The target was a glutaredoxin domain-containing protein from the Bacillus cereus group.

Target sequence: MKEIILYGHDRCPYCVNAKDWLGKNSIPFMMKDTTIKENYDEYVEYKEQGVPLLIVKDLENNTEAKILGFSPDAYAKKLGK

Starting nanobody, numbered sequentially along the chain: QVQLQESGGGLVQAGGSLRLSCVASGRSISDDEVVWFRQAPGKERKFVAAIILDATHYAESVKGRFTISRDNAKNTVHLQMNSLKPEDTAVYYCHSFPFFGGGSYWGKGTQVTVSS

Computed backbone of the complex, before any changes:
Amino acid sequence: MKEIILYGHDRCPYCVNAKDWLGKNSIPFMMKDTTIKENYDEYVEYKEQGVPLLIVKDLENNTEAKILGFSPDAYAKKLGK
Amino acid sequence: QVQLQESGGGLVQAGGSLRLSCVASGRSISDDEVVWFRQAPGKERKFVAAIILDATHYAESVKGRFTISRDNAKNTVHLQMNSLKPEDTAVYYCHSFPFFGGGSYWGKGTQVTVSS
Repeated sequence: MKEIILYGHDRCPYCVNAKDWLGKNSIPFMMKDTTIKENYDEYVEYKEQGVPLLIVKDLENNTEAKILGFSPDAYAKKLGK
Repeated sequence: QVQLQESGGGLVQAGGSLRLSCVASGRSISDDEVVWFRQAPGKERKFVAAIILDATHYAESVKGRFTISRDNAKNTVHLQMNSLKPEDTAVYYCHSFPFFGGGSYWGKGTQVTVSS
């Protein structure tokens, strides 16, 4: 089981592209808008600032991956697509 | 490429105020996440304040004393620092995070020294 979180905001073209790619690949994810304080506080704790930031949590293995920026190849490799 | 230039630092007595400026050239940073960090000697850089569009975010240690703002007409971000304390002494860095991430842009820093 994977928990997938995308940090970014709507005026970021690469964030829009990331959301579109995830939707087209039927990957459930949670969008967290970094203009909202609670989301920003979470996002900075990853120490990888820049949007979009994709967090992929593998709940079975208690591991997480961070992908900074939108790369279809990196997204596909990490998410098995 | 964006280039960032910080200014407004200096020596000030505790309780005083300073206004830092971060002027960008090369492209507009109006849609960037712009962050002020500070670094005391021998310490890691610490988050101070950020602005994303019109949203502002602050470290708890500066909340209520510092105000971040953006002047898009001048491609500039400011940090108004009031009620300064000796623990605010640091080199202050402006950092612009572009949309795609990865490539970050740092200024050279401006020294703020708060004497007791």

All structures and binding effects described here came from computation rather than measurement.

## Candidate 1

The nanobody received Glu33→Leu and Phe99→Tyr. Glu33, in CDR1, had hydrogen-bonded to the target's Tyr40, Tyr43 and Gln49. Phe99, in CDR3, had rested against the target's Cys12, Pro13 and Tyr14 and made a backbone hydrogen bond with Val51.

Computational assessment placed the pair below the starting design, and no reliable binding pose emerged. Leucine cannot make glutamate's side-chain hydrogen bonds, a plausible cause, although the added tyrosine hydroxyl may also have mattered.

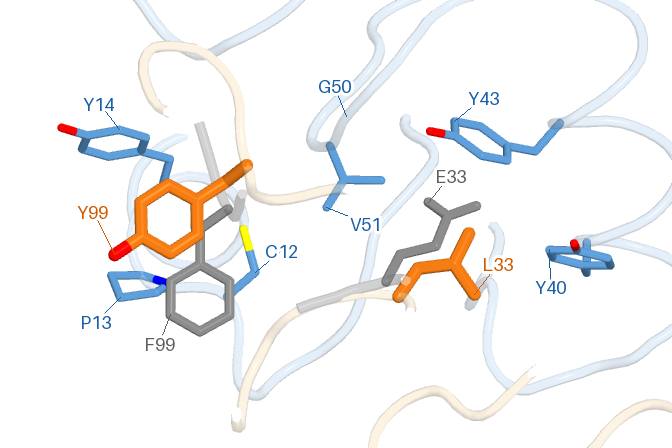
Phe99→Tyr and Glu33→Leu near the target's Cys12, Tyr14, Tyr40 and Tyr43, with old side chains gray, new ones orange and target residues blue. Throughout, dashed lines are the polar contacts of just the one model drawn; some don't hold up in repeat predictions, and the text doesn't count them.

## Candidate 2

Asp31→Thr in CDR1 was combined with Phe100→Arg in CDR3. Asp31 had formed a salt bridge with the target's Arg11, while Phe100 had leaned on Tyr14 and paired backbones with Val51.

The two mutations were predicted to hurt binding, and the model could not place the nanobody with confidence. Removing a negative charge and adding a positive one may have been unfavorable near the target's Arg11. The starting design was kept.

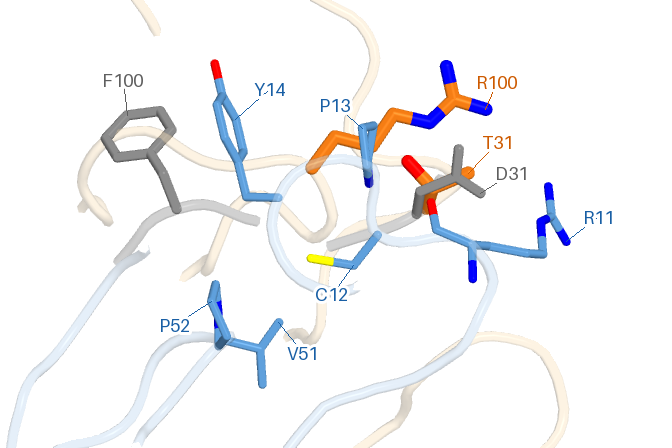
Phe100→Arg and Asp31→Thr, overlaid on the earlier pose, near the target's Arg11, Tyr14 and Val51.

## Candidate 3

Phe100→Asn was tried alone, replacing the ring that had lain against the target's Tyr14.

With this mutation, modelled binding appeared greatly enhanced. Asn100 kept the Tyr14 contact and the backbone bond to Val51, and it also touched the target's Gly69 and hydrogen-bonded to the backbone of Phe70. The nanobody's Phe99 gained contacts with His9 and Val51. A compact amide probably suited this site because it could engage exposed backbone, which a phenyl ring cannot hydrogen-bond to in the same way. This became the best design so far.

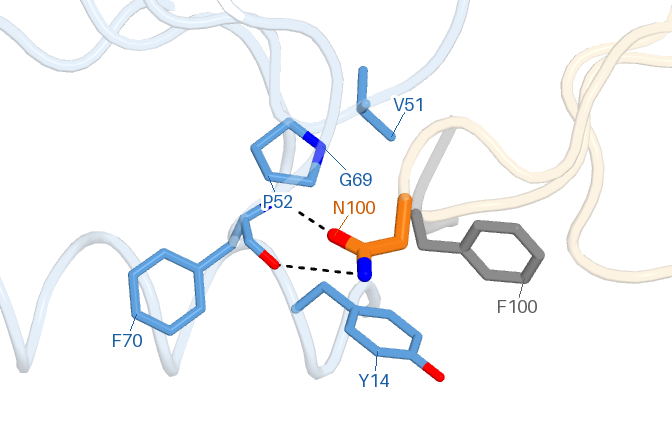
Phe100→Asn beside the target's Tyr14, Val51, Gly69 and Phe70.

## Candidate 4

Ile52→His and His57→Leu both altered CDR2. Ile52 had touched the target's Thr34, Thr35 and Tyr40. His57 had touched Thr35 and Tyr40 and hydrogen-bonded to the backbone of Thr34.

There was reason to expect much weaker binding from the pair, which yielded no dependable pose. A polar ring may have fitted poorly at 52, or a flat ring may have been missed at 57.

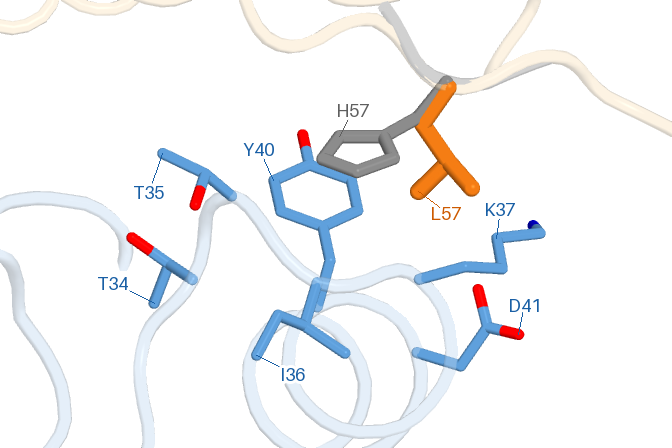
His57→Leu, overlaid on the earlier pose, near the target's Thr34, Thr35 and Tyr40.

## Candidate 5

Ile52→Val and His57→Phe changed the same two residues facing the target's Thr34, Thr35 and Tyr40.

Compared with the best design so far, they produced tighter predicted binding. Val52 touched only Tyr40, while Phe57 lost the hydrogen bond but spread across Thr35, Ile36, Lys37 and Tyr40. The nanobody's Leu53 also reached Thr35. Broader nonpolar contact may have outweighed the lost bond, though neither mutation was tested alone. Both were carried forward.

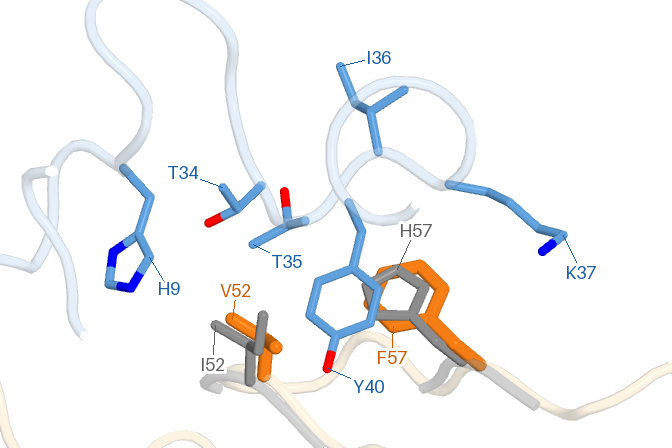
His57→Phe and Ile52→Val beside the target's Thr35, Ile36, Lys37 and Tyr40.

## Candidate 6

Leu53→Phe and Phe57→Trp enlarged two CDR2 side chains. Leu53 had sat against the target's His9, Arg11 and Thr35, and Phe57 against Thr35, Ile36, Lys37 and Tyr40.

The model suggested that this left affinity far lower than before, and it settled on no trustworthy pose. Either larger side chain could have crowded the surface around the target's Thr35.

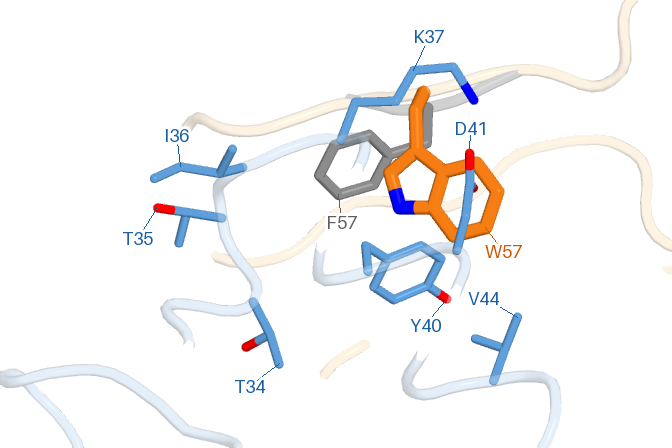
Phe57→Trp, overlaid on the earlier pose, near the target's Thr35, Lys37 and Tyr40.

## Candidate 7

Phe97→Leu and Asn100→Arg were made in CDR3. Phe97 had touched the target's Gln49, and Asn100 had contacted Tyr14, Val51, Gly69 and Phe70.

The calculation put this candidate far below the best design so far, with its placement uncertain. Arginine at 100 had now appeared in two candidates predicted to bind less well. Its long, charged chain probably could not stand in for the short amide, though it was never tested alone.

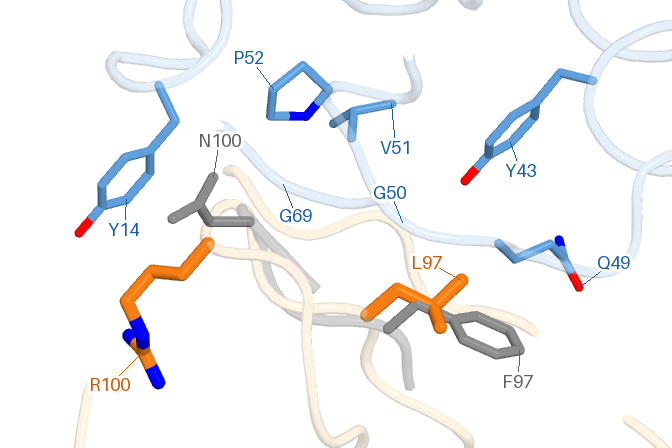
Asn100→Arg and Phe97→Leu near the target's Tyr14, Gln49, Val51 and Gly69.

## Candidate 8

Asp54→Glu in CDR2 came with Phe97→Val. Asp54 had made no lasting contact with the target, while Phe97 had rested on its Gln49.

These mutations were predicted to help binding. Glu54 formed a salt bridge with the target's Arg11, and Val97 kept the Gln49 contact with a smaller side chain. Glutamate's extra methylene probably brought the charge within reach, although valine may have contributed too. Both joined the best design so far.

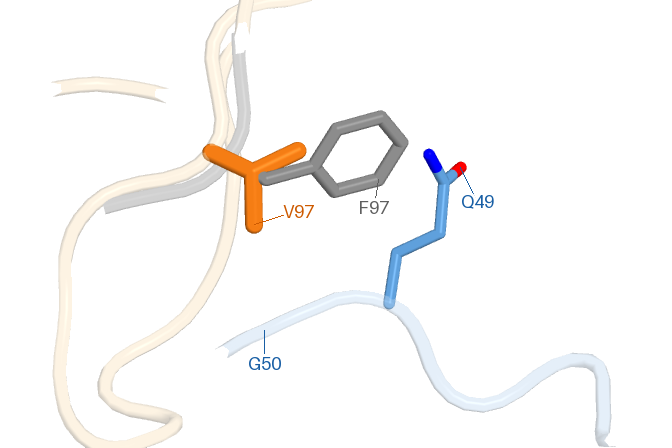
Phe97→Val beside the target's Gln49 and Gly50.

## Candidate 9

Val52→Pro was paired with Phe57→Tyr. Both old residues had touched the target's Tyr40, and Phe57 had also covered Thr35, Ile36 and Lys37.

In their presence, computed binding appeared sharply diminished, and no convincing pose was found. Proline restricts the backbone and may have distorted CDR2, or the tyrosine hydroxyl may have lacked room.

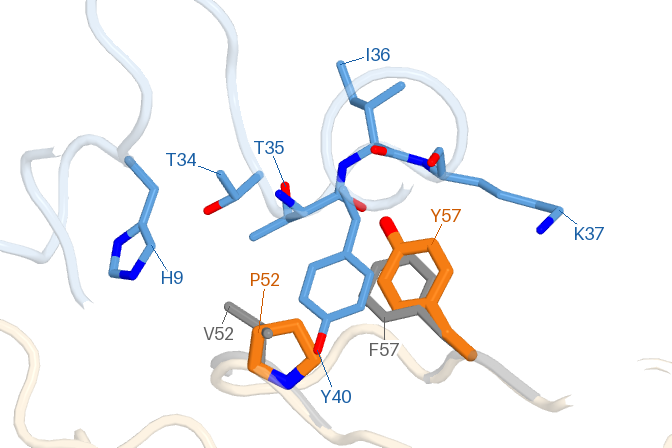
Phe57→Tyr and Val52→Pro, overlaid on the earlier pose, near the target's Thr35, Lys37 and Tyr40.

## Candidate 10

The nanobody took Leu53→Glu and, in CDR3, Gly101→Met. Leu53 had lain against the target's His9, Arg11 and Thr35, whereas Gly101 had only grazed Leu68 and Gly69.

Binding was expected to be much weaker. Yet Glu53 kept all three contacts and added hydrogen bonds to His9 and the Arg11 backbone, while Met101 just brushed Leu68. The contacts did not explain the result. One possibility is that stripping water from a carboxylate cost more than the new bonds repaid.

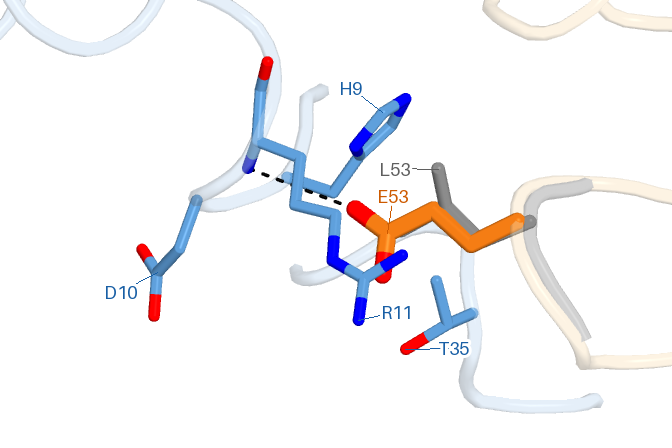
Leu53→Glu beside the target's His9, Arg11 and Thr35.

## Candidate 11

Ala55→Leu in CDR2 accompanied His95→Thr in CDR3. Ala55 had touched the target's Thr35, and His95 had made only glancing contact with Gln49.

Relative to the best design so far, the pair gave much looser predicted binding. Leu55 still met Thr35 and Thr95 had no stable partner, but the whole pose moved. The nanobody's Phe37, Phe47 and Val97 gained contacts, while its Leu53, Phe57 and Phe99 lost the target's Thr35, Ile36 and Tyr14, respectively. The bulkier leucine may have pushed the nanobody out of position.

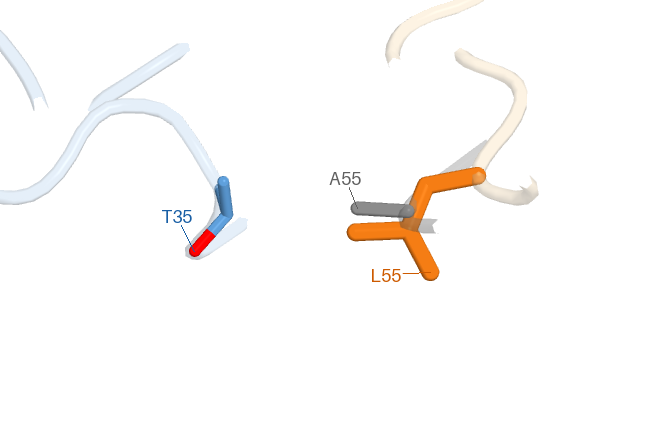
Ala55→Leu beside the target's Thr35.

## Candidate 12

Glu33→Ser and Asn100→Gly shortened two hydrogen-bonding residues. Glu33 had bonded to the target's Tyr40, Tyr43 and Gln49, and Asn100 to the backbones of Val51 and Phe70.

The model indicated far lower affinity than before. Ser33 made no persistent contact, and Gly100 retained only the Val51 bond, which needs no side chain. Smaller gains and losses occurred elsewhere. Removing polar anchors from two parts of the interface probably accounted for the drop.

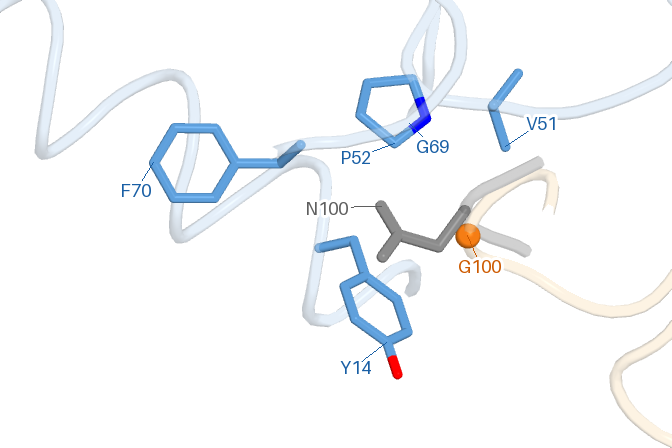
Asn100→Gly beside the target's Tyr14, Val51, Gly69 and Phe70.

## Candidate 13

Val97→Met and Gly103→Ala both fell in CDR3. Val97 had touched the target's Gln49, while Gly103 had no regular partner.

The prediction ranked this candidate well below the best design so far. Met97 reached both Gln49 and Gly50, and Ala103 stayed clear of the target, so lost contacts were no explanation. Ordering a flexible methionine may have been costly, or the loop may have needed its glycine.

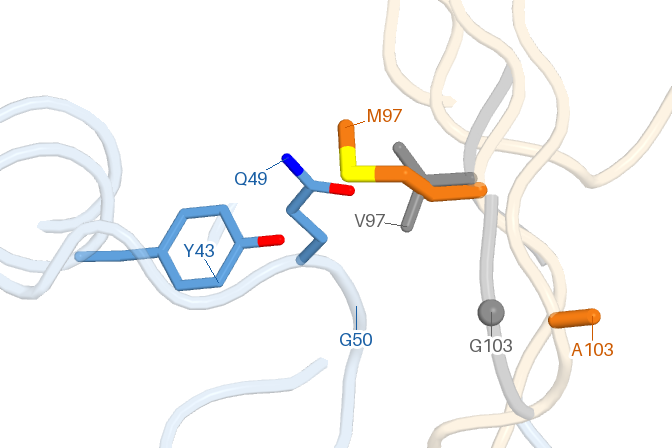
Val97→Met and Gly103→Ala, shown with the target's Tyr43, Gln49 and Gly50.

## Candidate 14

Glu54→His alone replaced the nanobody residue that formed a salt bridge with the target's Arg11.

The mutation was computed to hurt binding severely. His54 held no steady contact with the target. Together with the shorter aspartate's lack of contact, this suggested that the position needed both negative charge and enough reach.

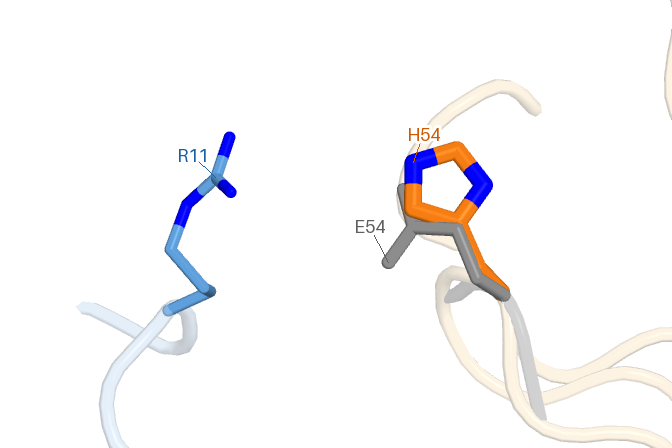
Glu54→His near the target's Arg11.

## Candidate 15

Ala55→Leu was combined with Val97→Ala. The old residues had touched the target's Thr35 and Gln49, respectively.

With these mutations, predicted binding appeared greatly reduced, and the pose was left unresolved. Leucine at 55 had twice coincided with a disturbed pose, consistent with limited room there, but alanine at 97 may also have been too small to support Gln49.

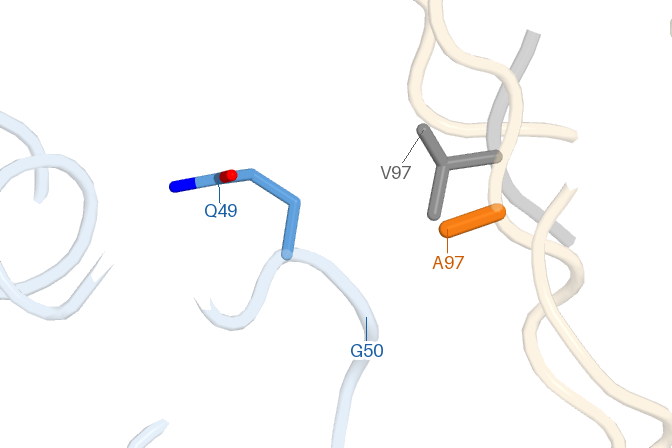
Val97→Ala near the target's Gln49 and Gly50.

## Candidate 16

Glu33→Asp was tried with Phe57→Tyr. Glu33 had hydrogen-bonded to the target's Tyr40, Tyr43 and Gln49, and Phe57 had covered Thr35, Ile36, Lys37 and Tyr40.

There were grounds to expect much weaker binding, and no credible pose resulted. Although both mutations were conservative, aspartate may have been too short for the hydrogen-bond network, and tyrosine's hydroxyl may again have fitted poorly.

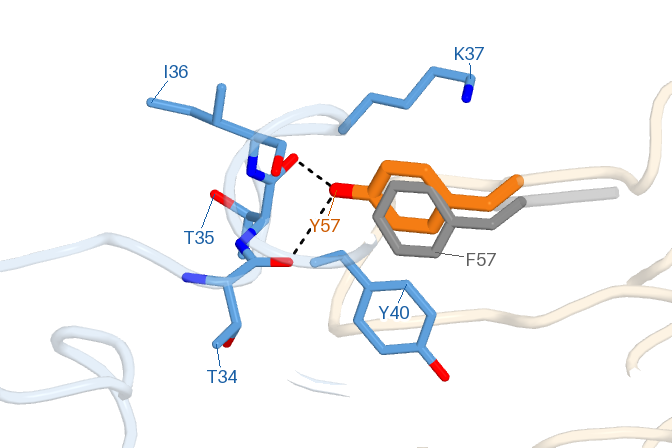
Phe57→Tyr near the target's Thr35, Ile36, Lys37 and Tyr40.

## Candidate 17

Phe57→Gln alone removed the nanobody's ring from the target's Thr35, Ile36, Lys37 and Tyr40.

Against the best design so far, it produced far looser modelled binding, without a well-defined pose. A flexible polar chain probably could not replace the flat face that phenylalanine, and histidine before it, had offered.

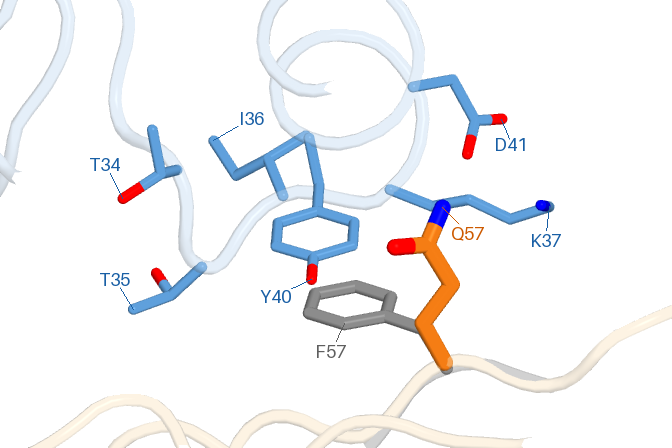
Phe57→Gln, overlaid on the earlier pose, near the target's Thr35, Ile36, Lys37 and Tyr40.

## Candidate 18

Val97→Arg and Phe99→Asn altered CDR3. Val97 had touched the target's Gln49, and Phe99 had nestled among His9, Cys12, Pro13, Tyr14 and Val51.

The model suggested that affinity ended up much lower. Arg97 still met Gln49, but Asn99 retained only Cys12 while adding a hydrogen bond to the Arg11 backbone. The nanobody's Asn100 lost its bonds to Val51 and Phe70 and its Gly69 contact. The Phe99 ring may have been holding the loop in place, though the arginine could also have disturbed it.

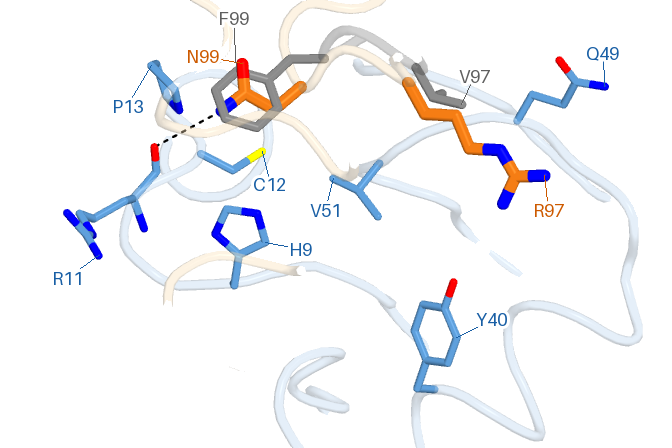
Phe99→Asn and Val97→Arg near the target's Arg11, Cys12, Pro13, Gln49 and Val51.

## Candidate 19

Gly101→Lys lengthened a CDR3 residue that had only skimmed the target's Leu68 and Gly69.

Its predicted binding was about level with the best design so far. Lys101 made only slight contact with Leu68, suggesting that this position at the rim had room for a long side chain but little to gain from it. Glycine was kept.

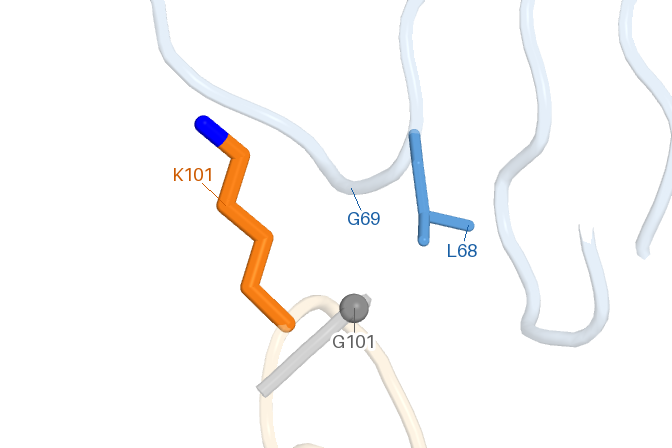
Gly101→Lys near the target's Leu68 and Gly69.

## What the predictions favored

Candidate 8 was the best design overall, with far stronger predicted binding than the start and a confidently modelled interface. It carried Ile52→Val, Asp54→Glu, His57→Phe, Phe97→Val and Phe100→Asn.

Final sequence: QVQLQESGGGLVQAGGSLRLSCVASGRSISDDEVVWFRQAPGKERKFVAAIVLEATFYAESVKGRFTISRDNAKNTVHLQMNSLKPEDTAVYYCHSVPFNGGGSYWGKGTQVTVSS

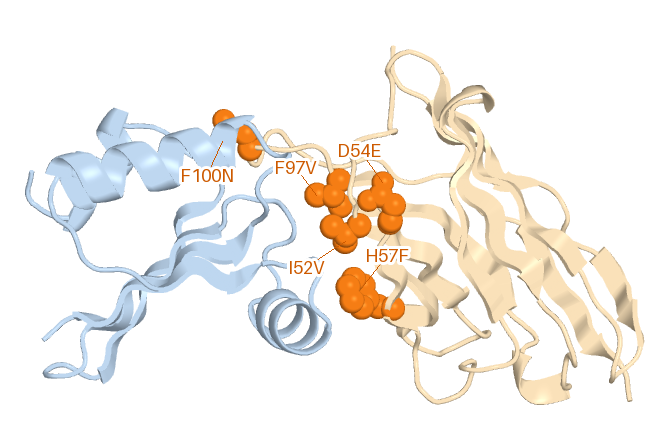
The final complex, with the target pale blue, the nanobody pale orange and side chains that differ from the start as orange spheres.

The predictions favored polar groups of the right length at three nanobody positions. Glu33 reached the target's Tyr40, Tyr43 and Gln49, Glu54 paired with Arg11, and the compact Asn100 bonded to the backbones of Val51 and Phe70. The starting salt bridge from the nanobody's Asp31 was absent from the final interface.

They also favored two phenyl rings, with Phe57 across the target's Thr35 to Lys37 and Tyr40, and Phe99 among His9, Cys12, Pro13, Tyr14 and Val51. Nonpolar nanobody residues completed the fit: Phe47, Ala50 and Val52 against Tyr40, Leu53 and Ala55 against Thr35, and Val97 against Gln49. The nanobody's Lys63 lay near the target's like-charged Lys37, a possible repulsion that went untested.

The clearest things to avoid, from single mutations, were histidine at 54, glutamine at 57 and a return to phenylalanine at 100. Paired mutations argued less firmly against replacing Glu33 or Phe99, adding bulk at 53, 55 or 57, and placing arginine at 100. Throughout, the predictions favored side chains matched to their sites in size and chemistry, and extra contacts alone did not ensure a gain.